Reading a minibinder interface, one mutant at a time

The target is an RlpA-like protein from the Agaricales, the gilled mushrooms, with a double-psi beta-barrel domain. The sequence used here may cover only one domain.

Target sequence: MTTTIFPPSVASTPIDLDKPGPKPIELEPEKRTTHTGRGTWFYPGLGNCGQENTVNDPIIAIPETLYDQNGGSNCGQWIHITDVSTGKVAYGRTADSCPGCGSGDLDMSPEVFQQFTDLSVGEISISWYFLPQGESPPS

The starting design is a 67-residue minibinder: QETLLERIYKKRMEKKGYLKIGDKIIPFSPHESANPRNASEEEIKEFFSEFFGVTDEEFEKLLKEIQ

Modelled complex:
Amino acid sequence: MTTTIFPPSVASTPIDLDKPGPKPIELEPEKRTTHTGRGTWFYPGLGNCGQENTVNDPIIAIPETLYDQNGGSNCGQWIHITDVSTGKVAYGRTADSCPGCGSGDLDMSPEVFQQFTDLSVGEISISWYFLPQGESPPS
Amino acid sequence: QETLLERIYKKRMEKKGYLKIGDKIIPFSPHESANPRNASEEEIKEFFSEFFGVTDEEFEKLLKEIQ
Repeated sequence: MTTTIFPPSVASTPIDLDKPGPKPIELEPEKRTTHTGRGTWFYPGLGNCGQENTVNDPIIAIPETLYDQNGGSNCGQWIHITDVSTGKVAYGRTADSCPGCGSGDLDMSPEVFQQFTDLSVGEISISWYFLPQGESPPS
Repeated sequence: QETLLERIYKKRMEKKGYLKIGDKIIPFSPHESANPRNASEEEIKEFFSEFFGVTDEEFEKLLKEIQ
């Protein structure tokens, strides 16, 4: 009886770990889509996702074209946002669409924008990506 | 129908995306438009006061002008 505890050495599974199939749908680390654009703020109300939002809710309005392209499926999906000039990071939850946004722009609740800078600044340059559906920001 | 914020924006737009209330220039999202707003007059006053220094007198004058 051998006391060696390397079961893995003989675990050449018949499934053939060399096959690329086991993790095909999960995105490669580089496959998330990173957007760049302008970050602004707005006074929230009843958003396109059907919730009444306030200035203190950490919510985002995404470009209307993107919202419509995805059929509203982004509602509730979290976004990782970087202020390009400072490197500060904040998170916001998709709750609305922004008709006036161009591709890559976000409109933020005051709560989110304030994590970057004063509302009086009005606009910052951002880089951002969606978190996977159902995933919450790190705590 | 038309919210208080929509009326304020229409009355005080200095240029697209900016309001002028008193001597304050306030960046305001251009997409802020026809969506319903539940914010009360007092909540809006507090917001402009806290973040932009709009005085009670300036806000009251604005309200009279958007009648």

The site on the target includes a stretch running from strand into loop, with W41, F42 and Y43, a helical patch with P110, Q114, L119 and S120, and the acidic residues E52, D96 and D107. At the start, the binder's second helix lays F47, F51 and F52 against this surface, its L5 and A39 meet target Y43, and a long loop contributes P27 and H31.

All structures and verdicts on binding here are computed predictions, with no experiment behind them. A script chooses the mutations, and each mutant is built from the best design so far and compared with it.

Would L5→I with P27→M make predicted binding worse or better?

Result: Neither, so the starting design stays. Isoleucine, an isomer of leucine, keeps the contact with target Y43. Proline rests against target S120 and G122, whereas methionine only grazes that region. Binder Y9 gains a hydrogen bond to the target Y43 backbone, so small gains and losses may cancel.

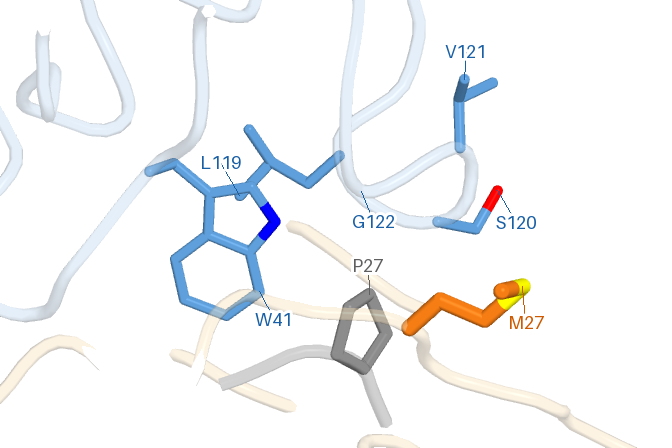
P27→M beside target W41 and L119 to G122, with the old side chain gray, the new one orange and the target blue. The close-ups each come from a single predicted structure, whose polar contacts are dashed; some don't hold up in repeat predictions, and the text doesn't count them.

Would S29→A, F47→L and F51→E together disrupt binding?

Result: Yes, predicted binding is severely disrupted, and no reliable pose emerges. Binder S29 only brushes target W41, but F47 nestles among target W41, Y43, V55, P110 and L119, and F51 covers Q114 and L119. Shrinking one ring and replacing the other with a charge plausibly spoils this largely hydrophobic patch, though no mutation is tested alone.

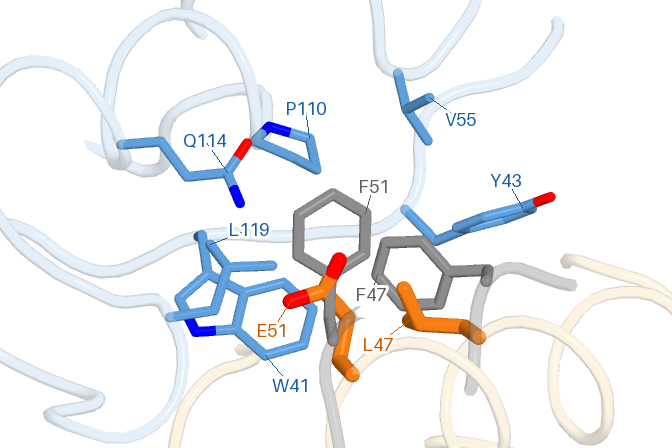
F47→L and F51→E with target W41, Y43, V55, P110, Q114 and L119.

Is binding expected to be better after G17→P, or not?

Result: Not. It is predicted to be worse, with an uncertain pose. Binder G17 has no steady contact with the target, so contacts do not explain this. Proline may forbid a backbone shape that glycine allows in this loop.

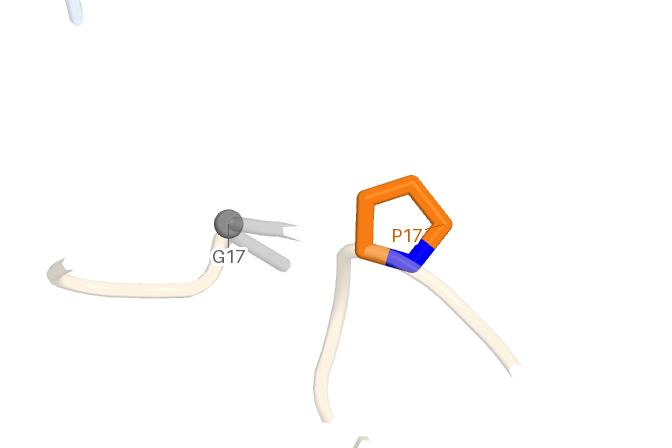
G17→P, with no target residue close enough to draw.

Where does the mutant with P27→L, P36→A and R37→Y stand against the best design so far?

Result: Behind it in predicted binding, with no dependable placement. Binder P27 meets target S120 and G122, while P36 and R37 skim the target loop around G45. Removing two prolines may loosen the binder's loop, although P27 has already been replaced in a mutant that holds level.

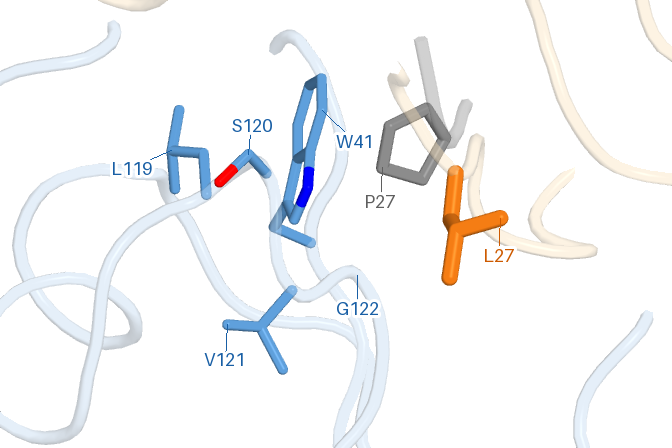
P27→L near target W41 and L119 to G122.

Would P36→H with E43→Y make modelled binding worse or better?

Result: Much worse, and the pose is in doubt. Binder P36 only grazes target G45, and binder E43 only grazes target Y43. Such light contacts explain little, though the bulkier rings may crowd the edge of the site.

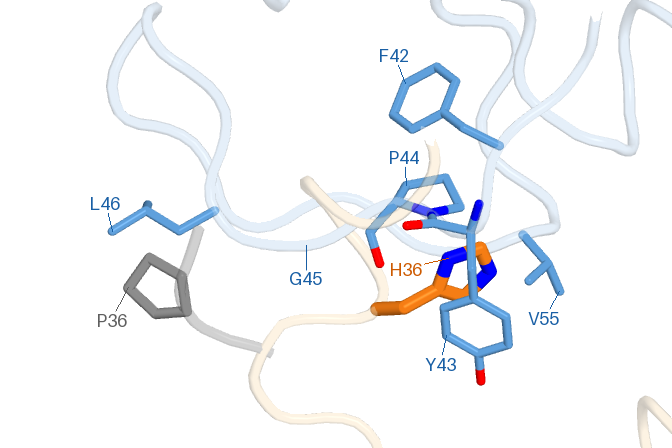
Overlay of P36→H near target F42 to L46 and V55.

Would H31→P with R37→K disrupt binding?

Result: No, predicted binding looks undisturbed, and the starting design is kept. Proline gives up histidine's contact with target F42. Lysine, however, settles against target Y43 and G45 and forms a salt bridge with target E52, where arginine only skims the surface. Binder F51 also reaches target V55. These gains may offset the loss.

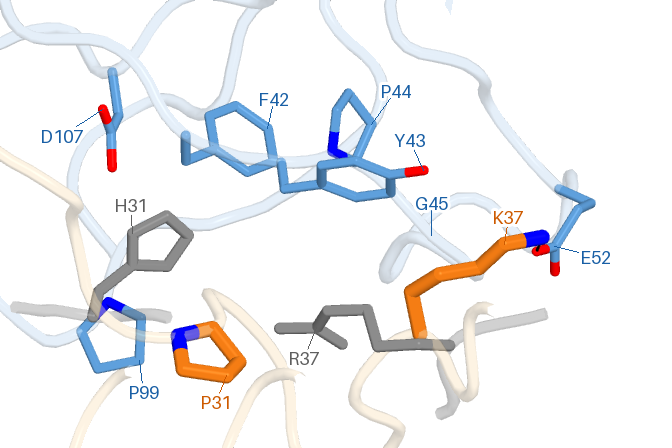
R37→K and H31→P with target residues including F42, Y43, G45 and E52.

Is binding expected to be better after H31→L, A39→Y and F52→W, or not?

Result: Not. The prediction is far worse, without a trustworthy pose. The original residues all sit against target rings: H31 on F42, A39 on Y43, and F52 on W41 as well as L119 and S120. Tyrosine and tryptophan may need more room than is available, but any of the mutations could be responsible.

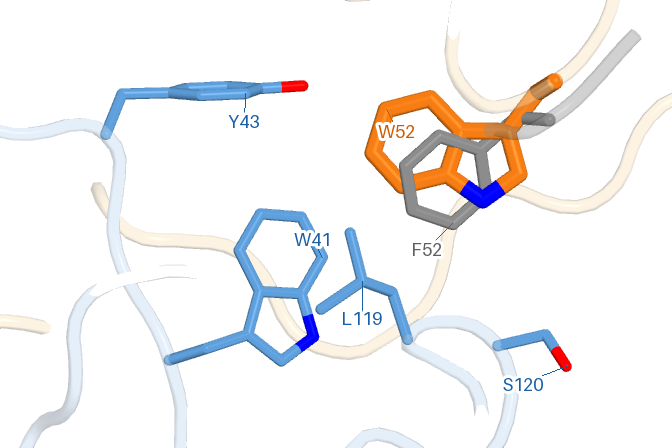
F52→W with target W41, Y43, L119 and S120.

Where does the mutant with L5→Y and F52→S stand?

Result: Far behind the best design so far in computed binding, with no settled pose. Tyrosine adds bulk where binder L5 meets target Y43, and serine removes the ring that covers target W41 and L119. Losing that hydrophobic cover is a likely cost, though the effects cannot be separated.

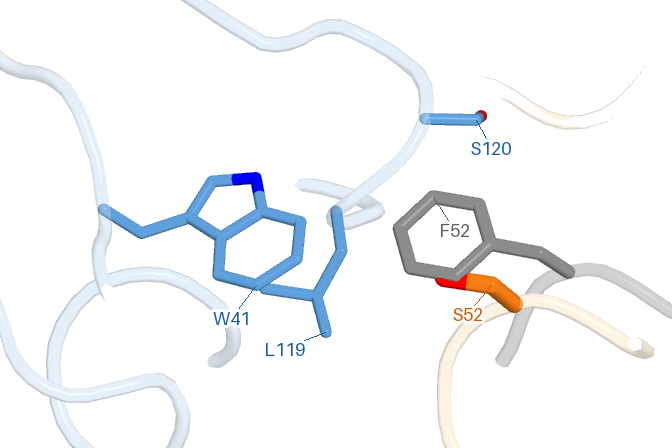
F52→S with target W41, L119 and S120.

Would R37→E, E43→Y and I44→L make predicted binding worse or better?

Result: Much worse, and the binder cannot be placed reliably. Each original residue lightly touches target Y43. Since lysine at binder position 37 can pair with target E52, glutamate there may be repelled. E43→Y also appears in an earlier poor mutant, which makes it another suspect.

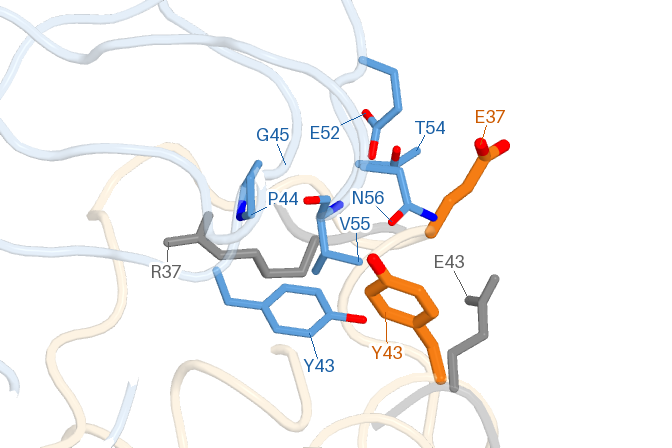
Overlay of R37→E and E43→Y near target residues including Y43, G45 and E52.

Would F28→M, H31→K and F51→N together disrupt binding?

Result: No, they enhance predicted binding, and all three are carried forward. The flexible M28 lies against target W41, whereas phenylalanine has no steady contact. K31 keeps the contact with target F42 and adds a salt bridge to D96. N51 still touches target L119 and now hydrogen-bonds to Q114, which a phenylalanine side chain cannot do.

Binder P27 and S29 also gain backbone hydrogen bonds with target W41. Better-matched polar partners and a more closely seated loop probably help, but the credit belongs to the set.

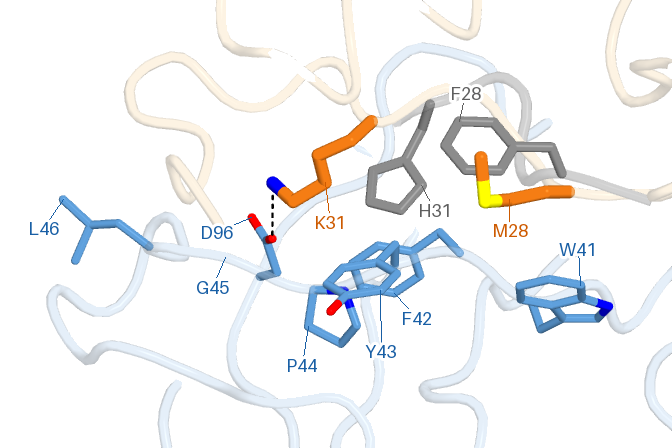
Overlay of H31→K and F28→M with target W41 to L46 and D96.

Is binding expected to be better after Y18→K and K45→R, or not?

Result: Better, yes, in the prediction, and both mutations are kept. Neither binder position touches the target steadily before or after, so contacts offer no explanation. An effect on the binder's own fold or overall charge is possible.

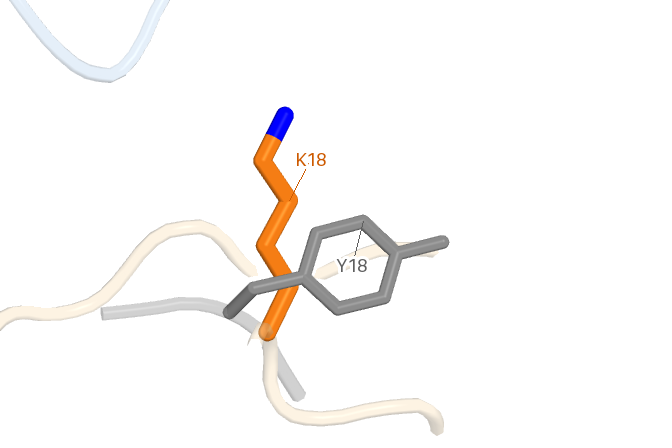
Y18→K, with no target residue near enough to show.

Where does the N51→Y mutant stand against the best design so far?

Result: Behind it in predicted binding. Tyrosine still lies against target Q114 and L119, but asparagine's hydrogen bond to Q114 is gone. This single mutation suggests that a compact amide able to pair with glutamine is worth more here than a large ring.

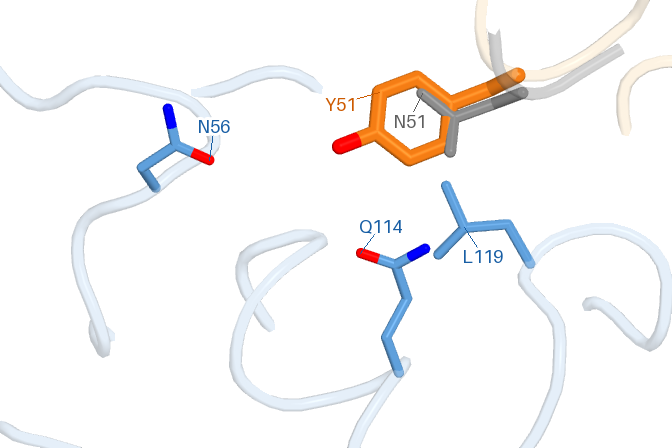
N51→Y with target N56, Q114 and L119.

Would F52→Y make modelled binding worse or better?

Result: Far worse, with no convincing pose. Binder F52 fits against target W41, L119 and S120, and tyrosine adds only a hydroxyl. That group may lack room or a hydrogen-bonding partner. With tryptophan and serine also appearing in poor mutants, the position seems to need phenylalanine's size and nonpolar character.

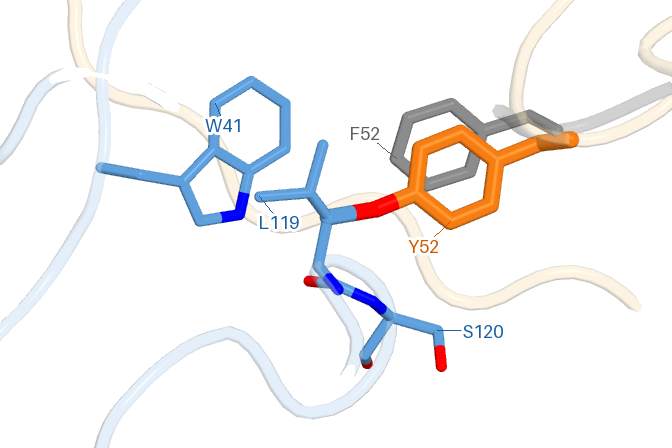
F52→Y with target W41, L119 and S120.

Would K31→L disrupt binding?

Result: Yes, predicted binding is badly disrupted, and the pose becomes uncertain. Lysine offers a hydrocarbon stem to target F42 and a charged tip to target D96, and leucine cannot make that salt bridge. Yet earlier designs keep a pose with histidine or proline here, so leucine's branched, oily side chain may itself be a poor fit.

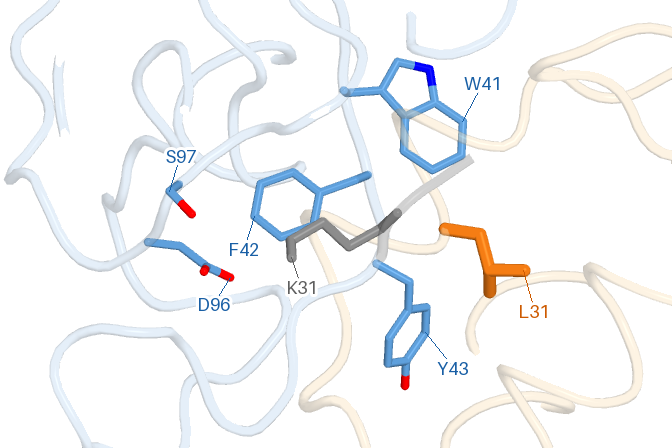
Overlay of K31→L with target W41, F42, Y43, D96 and S97.

Is binding expected to be better after S33→D, or not?

Result: Better, yes, by prediction, and D33 is carried forward. Serine only brushes target L46 and N48, while aspartate sits near the like charge of target D96, which would normally be unfavorable. The contacts do not explain the gain. Aspartate might steady the binder's loop, but that is conjecture.

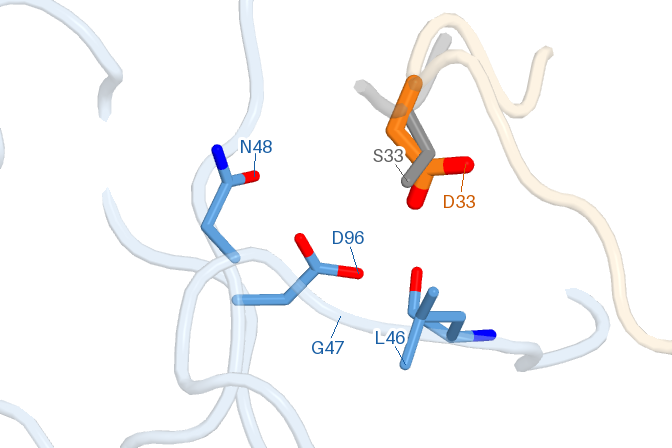
S33→D with target L46, G47, N48 and D96.

Where does the M28→D mutant stand?

Result: Far behind the best design so far in computed binding, with no reliable placement. Methionine offers a nonpolar surface to target W41, whereas aspartate is short, charged and costly to strip of water. Phenylalanine also supports a pose here, so binder position 28 seems to prefer hydrophobic side chains.

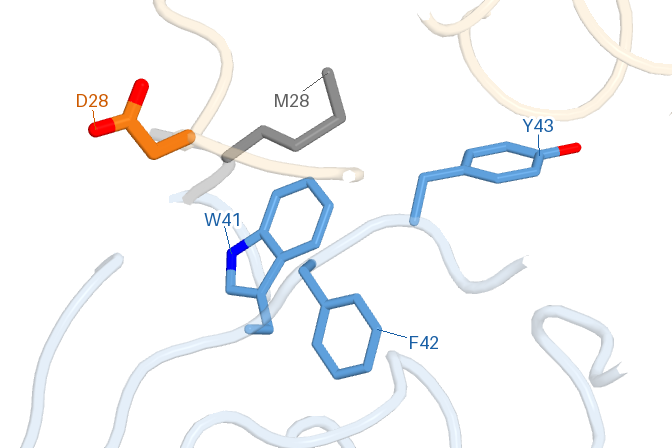
Overlay of M28→D with target W41, F42 and Y43.

Would P30→E make predicted binding worse or better?

Result: Much worse, and the pose is again doubtful. Binder P30 lightly touches target D107. Glutamate would bring a negative charge toward that acid and remove proline's restraint on the loop. Either could matter, although D33 shows that nearby like charges are not always penalized.

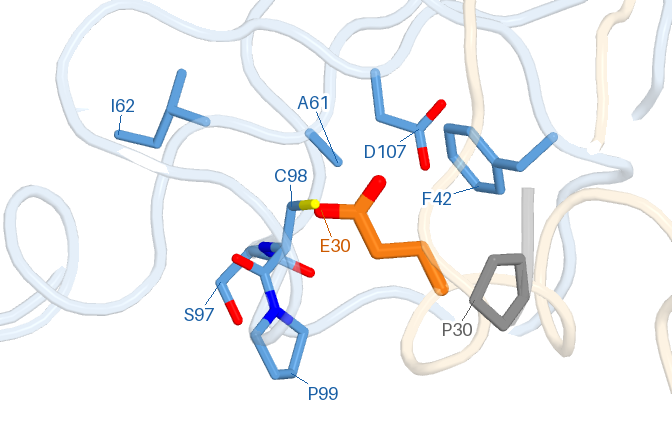
Overlay of P30→E near target residues including F42, P99 and D107.

The best design overall carries Y18→K, F28→M, H31→K, S33→D, K45→R and F51→N. Its predicted binding is far better than the starting design's, and its interface is modelled with confidence.

Final sequence: QETLLERIYKKRMEKKGKLKIGDKIIPMSPKEDANPRNASEEEIREFFSENFGVTDEEFEKLLKEIQ

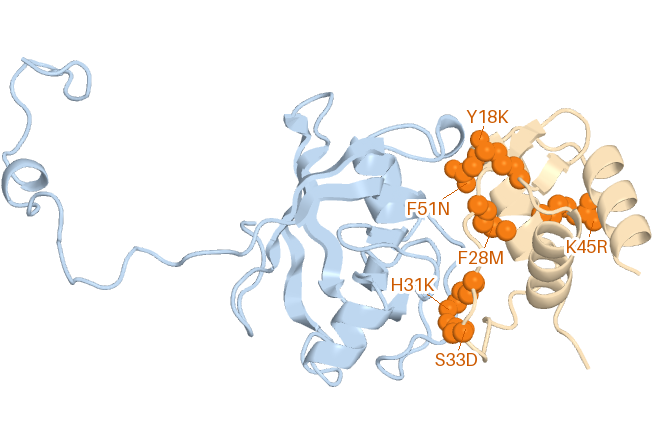
The final complex, with the target pale blue, the binder pale orange and the changed side chains as orange spheres.

So what does this target want? The predictions favor hydrophobic cover around target W41 and L119, supplied by binder F47 and F52, with I26 and M28 also against W41. Target Y43 is enclosed by binder L5, Y9, A39, I44 and F47. In the loop, binder P27 and S29 make backbone hydrogen bonds with target W41, and S29 also bonds to target T40 and D107.

Around that core, the predictions favor matched polar side chains: lysine at binder position 31 for target F42 and D96, and asparagine at 51 for target Q114. They also favor aspartate at 33 and the K18 and R45 pair, for reasons the contacts leave open. They argue against acids at binder positions 28 and 30, leucine at 31, proline at 17, and tyrosine at 51 or 52, where even a single added hydroxyl on F52 carries a large predicted cost.